Scientist: The target is a DUF427 domain-containing protein, with this sequence: MTKTGKARAVVKGTTVAEATEWEEVEGNVYFPPSSVRAEVLEKAELTTFCPWKGTASYYTLKVGDEKLENAAWYYPTPKDAAKEIKDHVAFYKSKVTVTVEVYQVSQEECK

The starting design is an 83-residue minibinder: QSPMEEALEVYREAIDRLPDAETREEFEEIMQEISDAFRELHTYLYDNREDFSAEERAAYEAAIDRISRQYQAIFEEKLARFQ

The two are predicted to dock like this:
């Protein structure tokens, strides 16, 4: 479900992602890839398989001296059920502070 | 019962609720619980990988996949209904 407002991901006071539009799926905030600071992302070796979303790949976050292993995931080749979040980045809420302030719900959310 | 077995049971209990979703709100809440349990299960398995043989890790991954596949048709039906 597409949301509009302000979404932010923060590690130890440093903003690593900030978006005015994002997707919410299964209670997770999926940041558009352009809204994530690429310099803090390091591709990780971990992958996990979900039979309906496909294979998730992971990032380790490197922020200053902080290294948070596998703290983010994304779907580079999602199945149809997750096509709207292709390459979007979600963060583990136990490792990254994610806040959202919703201004308006998109028309696709009116059901 | 080990923490790994407990995490697997949490995942099984969460996904067992999927057929019970009758509204969009219920479906979204249940899917969030399933997603949270899935992530915690894989996090535990990976973070504690030195405590498992390769064979044990493969067996747990297969068990997770088997549980998920059991509900794949129901998931697809609910998704189509509540989009």
């Amino acid at each position: 479900m597409t949301k509009t407002g302000k979404a932010r991901a923060v590690v130890k006071g440093t903003t690593v992602a900030e978006a005015t539009e994002w997707e919410e799926v299964e209670g997770n905030v999926y940041f558009p890839p352009s809204s994530v600071r690429a310099e803090v992302l390091e591709k990780a070796e971990l992958t996990t398989f979900c039979p309906w979303k496909g294979t998730a790949s992971y990032y380790t976050l490197k922020v200053g001296d902080e290294k948070l292993e596998n703290a983010a995931w994304y779907y580079p080749t999602p199945k149809d059920a997750a096509k709207e979040i292709k390459d979007h980045v979600a963060f583990y809420k136990s490792k990254v502070t994610v806040t959202v302030e919703v201004y308006q719900v998109s028309q696709e959310e009116c059901k | 019962q080990s923490p790994m077995e407990e995490a697997l049971e949490v995942y099984r209990e969460a996904i067992d609720r999927l057929p019970d979703a009758e509204t969009r709100e219920e479906f979204e809440e249940i899917m969030q619980e399933i997603s949270d349990a899935f992530r915690e299960l894989h996090t535990y398995l990976y973070d504690n990988r030195e405590d498992f043989s390769a064979e044990e890790r493969a067996a747990y991954e297969a068990a997770i996949d088997r549980i998920s596949r059991q509900y794949q048709a129901i998931f697809e039906e609910k998704l189509a209904r509540f989009q």

Colleague: All the structures are computed, and each effect comes from how a prediction rates the interface, with nothing measured.

Scientist: The first round is Val10Ser, in the binder's first helix. What happens?

Colleague: The modelled interaction stays about the same. Neither valine nor the more polar serine keeps in contact with the target, so the interface seems indifferent to the swap. The starting design remains the running best.

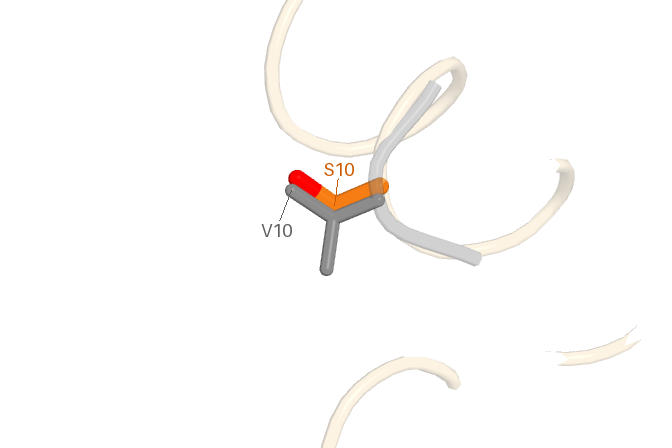
Val10Ser is shown with the old side chain in gray and the new in orange; target residues, blue in these close-ups, are too distant to appear here. Each close-up shows one of several predicted models, with close polar atoms joined by dashes; the discussion ignores those that don't recur across predictions.

Scientist: What about Gln70Lys, in the third helix?

Colleague: It is predicted to boost binding, and it joins the running best. Neither side chain has a lasting contact with the target, so nothing direct explains the gain. Elsewhere, binder Tyr71 gains a hydrogen bond to target Glu26 and packs against Trp52, while binder Gln72 settles against Pro51. Binder Ile15 and Phe38 lose their contacts with target Trp52 and Cys50, respectively. A shift in how the helices sit may be responsible.

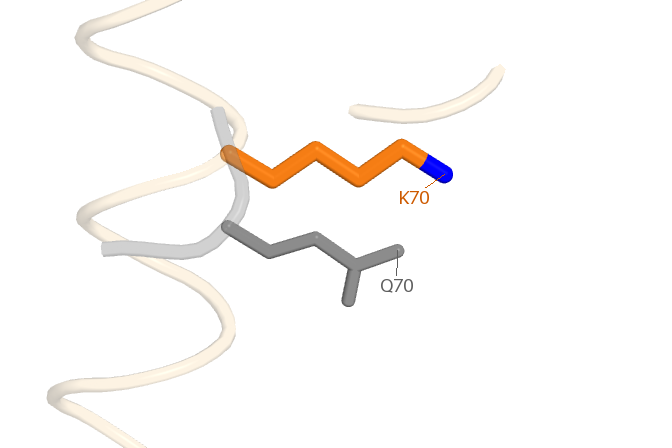
Gln70Lys is shown, with no target residue near enough to draw.

Scientist: How does Thr43Leu, in the second helix, compare with that design?

Colleague: Predicted binding is essentially unchanged. Threonine hydrogen-bonds to target Tyr92, whereas leucine rests against it, and the backbone of binder Arg39 picks up a hydrogen bond to the same tyrosine. The new contacts may offset the lost one. Thr43 stays.

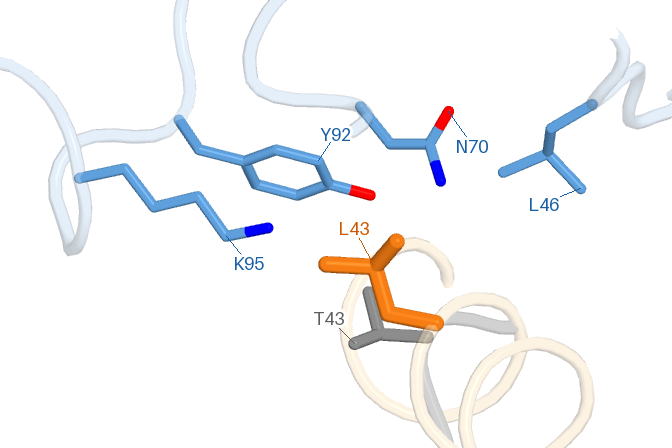
Thr43Leu is shown with target Leu46, Asn70, Tyr92 and Lys95.

Scientist: And Ser35Lys, in the same helix?

Colleague: The modelled interaction gets much weaker. Serine lies against target Glu26 and hydrogen-bonds to Asn28. Lysine might seem a natural partner for the glutamate, but the prediction finds no reliable placement for this binder. A long side chain probably lacks room there, and Ser35 is kept.

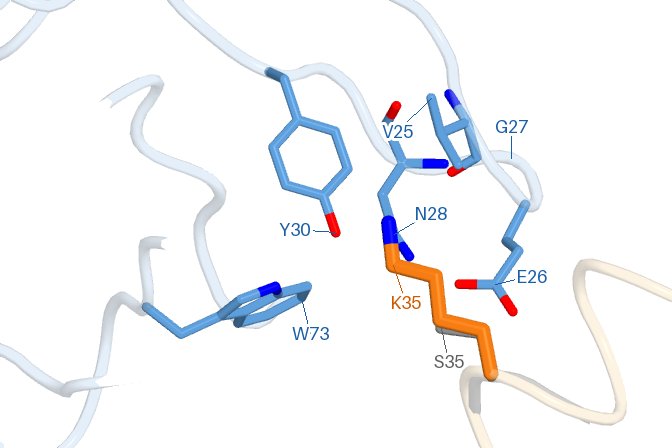
Ser35Lys, laid onto the earlier design's pose, is shown with target Val25, Glu26, Gly27, Asn28, Tyr30 and Trp73.

Scientist: What does Phe38Ala do, a turn further along?

Colleague: It is predicted to diminish binding sharply. In the running best, the phenylalanine ring lies against target Thr48. With only alanine's methyl group in its place, the binder has no dependable pose. The ring may supply nonpolar bulk that seats the helix, so it stays.

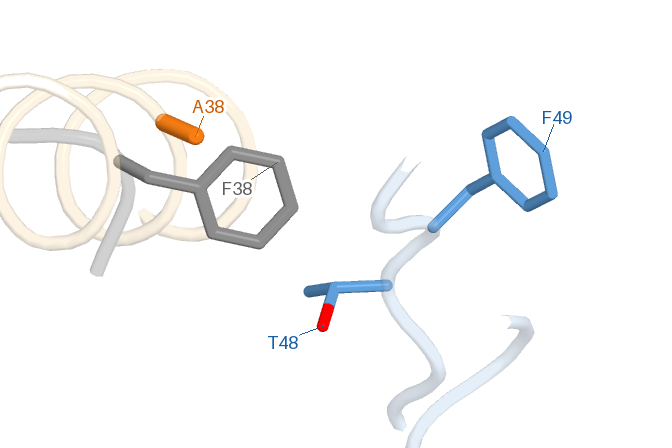
Phe38Ala is shown with target Thr48 and Phe49.

Scientist: How does Gln32Val fare, earlier in that helix?

Colleague: The modelled interaction weakens greatly. Glutamine lies along Glu26 and Gly27 in a target loop, while valine only grazes them. The shorter, branched side chain seems to lack the reach, and it is also less comfortable in a helix. Gln32 is retained.

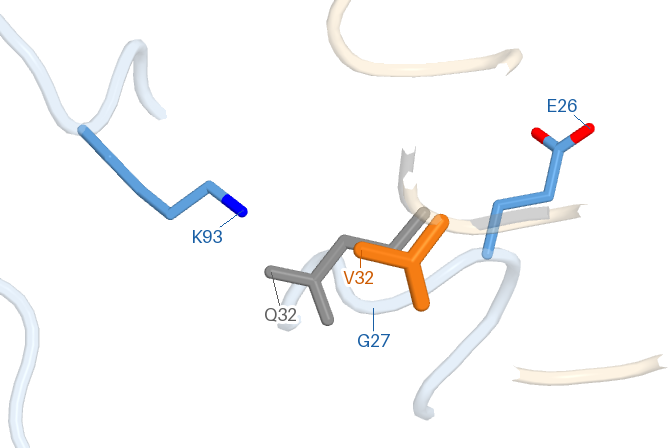
Gln32Val is shown with target Glu26, Gly27 and Lys93.

Scientist: What comes of Ser35Tyr?

Colleague: Binding is predicted to fall steeply. Serine's fit against target Glu26 and Asn28 gives way to a complex with no trustworthy arrangement, even though tyrosine also carries a hydroxyl. Lysine and tyrosine differ chemically but are both large, which suggests that size is the problem. Serine stays.

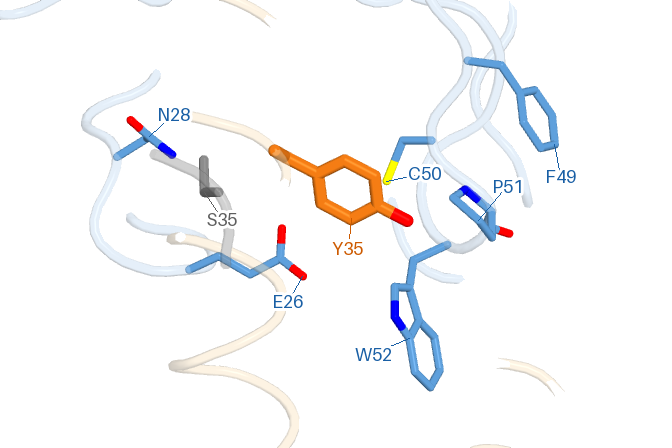
Ser35Tyr is shown with target Glu26, Asn28, Phe49, Cys50, Pro51 and Trp52.

Scientist: What about Arg39Lys, in the middle of the second helix?

Colleague: That makes the modelled interaction far weaker. Arginine hydrogen-bonds to target Thr48, Tyr58 and Tyr75, and it packs against Trp73 and Tyr92. Lysine keeps the packing and the positive charge but loses those bonds. Charge alone appears insufficient, probably because arginine's flat guanidinium group can donate hydrogen bonds across a wider span. Arg39 remains.

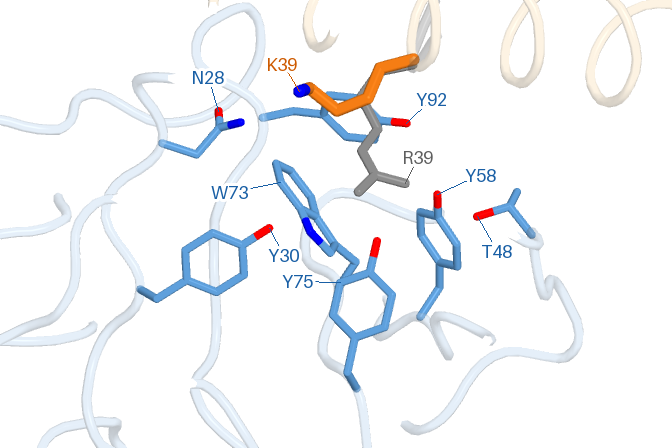
Arg39Lys is shown with target Asn28, Tyr30, Thr48, Tyr58, Trp73, Tyr75 and Tyr92.

Scientist: And Arg39Val?

Colleague: It is expected to diminish binding greatly. Valine still touches target Trp73 and Tyr92, but its side chain cannot replace arginine's hydrogen bonds. Binder Thr43 also goes from hydrogen-bonding with Tyr92 to simply leaning on it. Contact with the aromatic rings seems not to be enough, and valine is dropped.

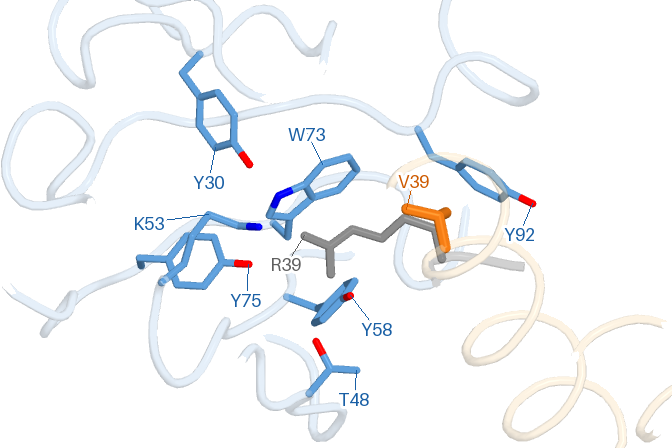
Arg39Val is shown with target Tyr30, Thr48, Lys53, Tyr58, Trp73, Tyr75 and Tyr92.

Scientist: How does Phe38His turn out?

Colleague: The modelled interaction becomes much weaker. Phenylalanine's packing against target Thr48 is replaced by a histidine hydrogen bond to the backbone of Phe49, and binder Glu40 gains one to Tyr92. However, binder Arg39 loses its bonds to Thr48 and Tyr75. Together with the alanine result, this suggests that a large nonpolar ring helps hold the neighboring arginine in position. Phe38 stays.

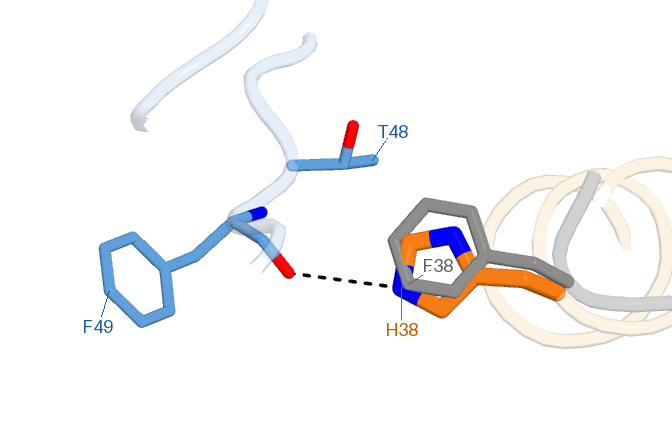
Phe38His is shown with target Thr48 and Phe49.

Scientist: What is the effect of Asp36Ser, also in the second helix?

Colleague: Predicted binding drops a long way. Aspartate only brushes target Lys93, and serine has no consistent contact. So faint a touch hardly explains the size of the loss, though attraction between opposite charges may matter even without close packing. Asp36 is kept.

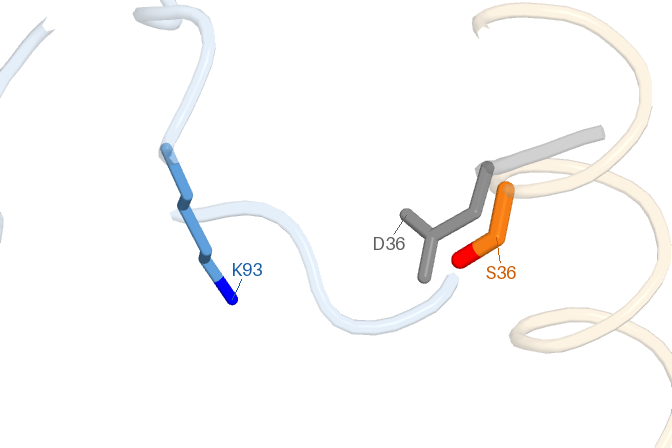
Asp36Ser is shown with target Lys93.

Scientist: What happens with Arg39Asn?

Colleague: The modelled interaction weakens drastically. Where arginine reaches target Thr48, Tyr58 and Tyr75, the asparagine variant cannot be placed with confidence at all. Its amide can form hydrogen bonds, but it is probably too short to span those partners. The running best is unchanged.

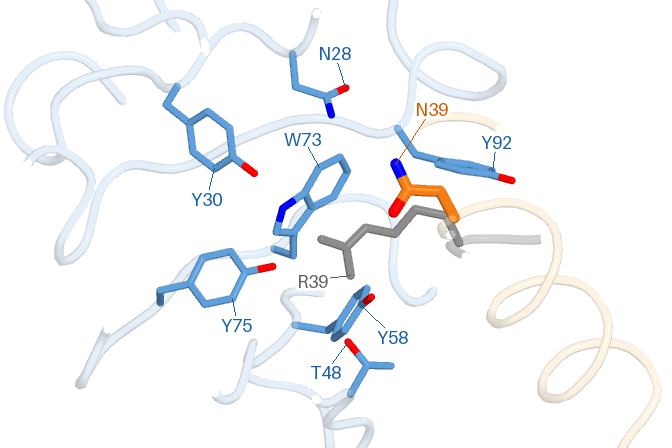
Arg39Asn is shown with target Asn28, Tyr30, Thr48, Tyr58, Trp73, Tyr75 and Tyr92.

Scientist: And Arg39Met?

Colleague: This too is predicted to diminish binding heavily. Methionine lies against target Tyr58, Trp73 and Tyr92 but makes none of arginine's hydrogen bonds. Target Glu26 also gains packing from binder Tyr71 and loses it from Gln32. Taken together, the substitutions suggest that this site needs length and a broad hydrogen-bonding tip in the same side chain. Arginine stays.

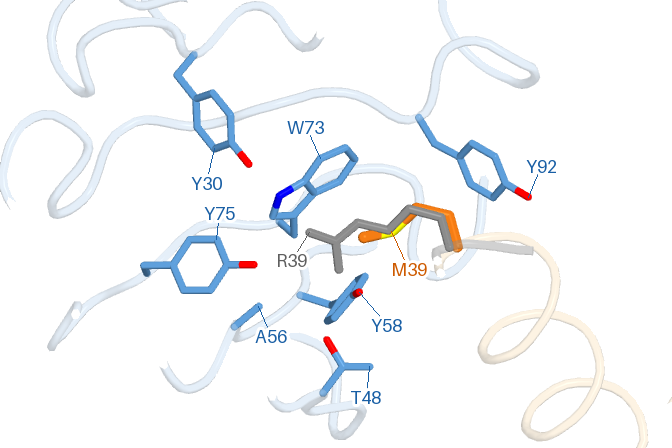
Arg39Met is shown with target Tyr30, Thr48, Ala56, Tyr58, Trp73, Tyr75 and Tyr92.

Scientist: What does Arg69Tyr do, in the third helix?

Colleague: The modelled interaction gets stronger. Arginine only skims target Phe49 and Pro51, whereas tyrosine packs against both. An aromatic ring plausibly suits that nonpolar patch better than a flexible, charged side chain does. Hydrogen bonds also appear from the backbone of binder Arg39 to target Tyr92, and from binder Tyr46 to target Glu45. The running best now carries both Gln70Lys and Arg69Tyr.

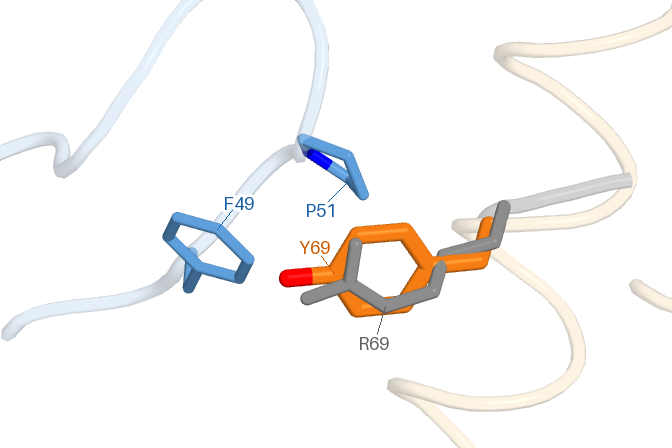
Arg69Tyr is shown with target Phe49 and Pro51.

Scientist: How does Glu50Asn, in the second helix, do on that design?

Colleague: It makes no real difference to predicted binding. Neither residue stays in touch with the target, so this negative charge seems dispensable for the interface. The mutation is not carried forward.

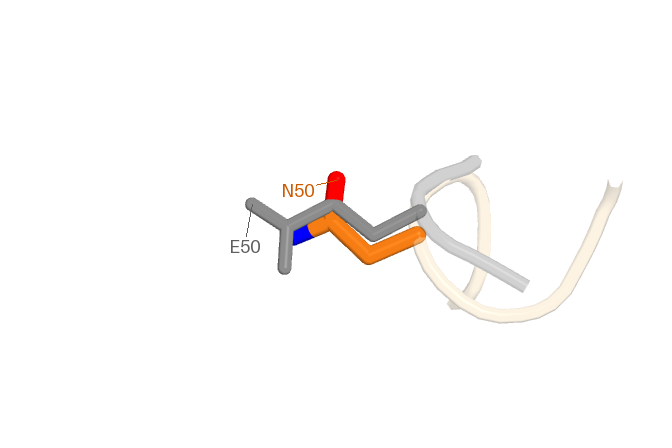
Glu50Asn is shown, with no target residue close enough to appear.

Scientist: And Ile74Leu, in the third helix?

Colleague: The modelled interaction holds about level. These similar nonpolar side chains both lack any persistent contact with the target. The hydrogen bond from binder Tyr46 to target Glu45 disappears, which suggests that it contributes little. Ile74 stays.

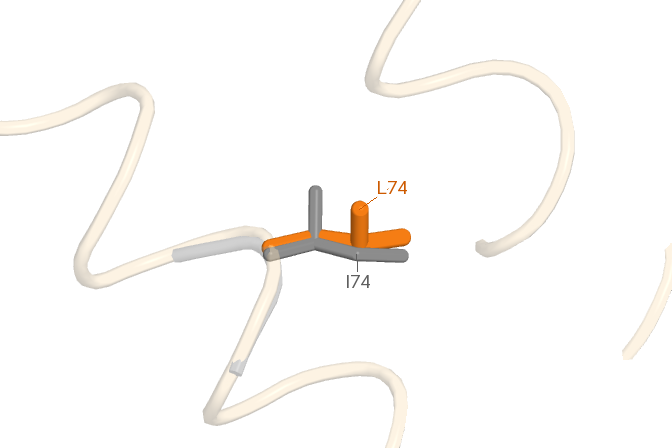
Ile74Leu is shown, with no target residue within drawing range.

Scientist: What about Tyr71Lys, in the same helix?

Colleague: It is predicted to diminish binding severely. Tyrosine hydrogen-bonds to target Glu26 and packs against Trp52, while lysine forms a salt bridge with Glu26 but gives up the tryptophan. Binder Phe38 also loses contact with target Phe49, and binder Gln72 loses its hydrogen bond to the backbone of Pro51. Binder Arg39 no longer sits near the like charge of target Lys53, but neither that relief nor the salt bridge appears to make up for the losses. Tyr71 is kept.

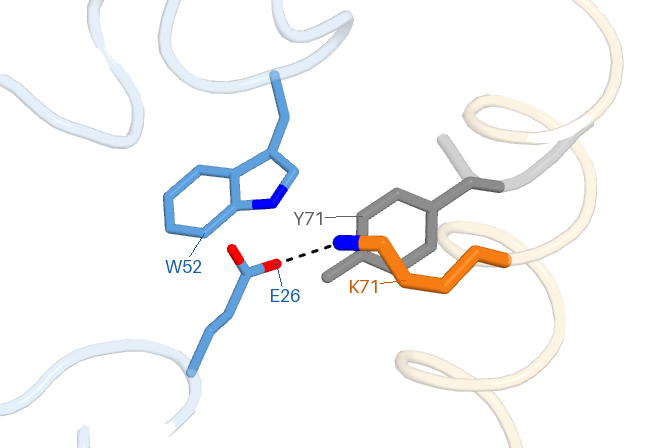
Tyr71Lys is shown with target Glu26 and Trp52.

Scientist: Which design comes out best overall?

Colleague: The one combining Gln70Lys and Arg69Tyr. Its modelled interaction is far stronger than the starting design's, and its interface is predicted with confidence. Its sequence is: QSPMEEALEVYREAIDRLPDAETREEFEEIMQEISDAFRELHTYLYDNREDFSAEERAAYEAAIDRISYKYQAIFEEKLARFQ

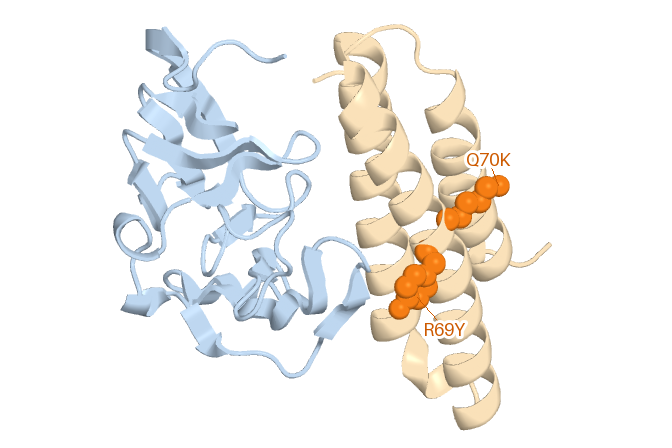
The whole final complex is shown with the target in pale blue, the binder in pale orange and the side chains that differ from the start as orange spheres.

Scientist: So what does this target want from a binder?

Colleague: The predictions favor an interface built on the second and third helices. In the second, they favor arginine at 39, hydrogen-bonding to target Thr48, Tyr58 and Tyr75 while lying against Trp73 and Tyr92. Around it, they prefer a large nonpolar ring at 38, a small serine at 35 facing target Asn28, and glutamine's reach at 32. Aspartate is preferred at 36, where it forms a salt bridge with target Lys93 in the final model. Position 43 accepts either threonine or leucine.

In the third helix, they favor tyrosine at 69 against target Phe49 and Pro51, and tyrosine at 71 linking Glu26 and Trp52. Binder Met31, Gln72 and Phe75 also cover Trp52, though no mutation tests them. Lysine at 70 seems to help indirectly, while the swaps at 10, 50 and 74 make little difference.

The changes to avoid, on these predictions, are adding bulk at 35, shortening 32, removing the charge at 36 and replacing Arg39, even with lysine. They also argue against trading the packing of Phe38 or Tyr71 for a new hydrogen bond or salt bridge.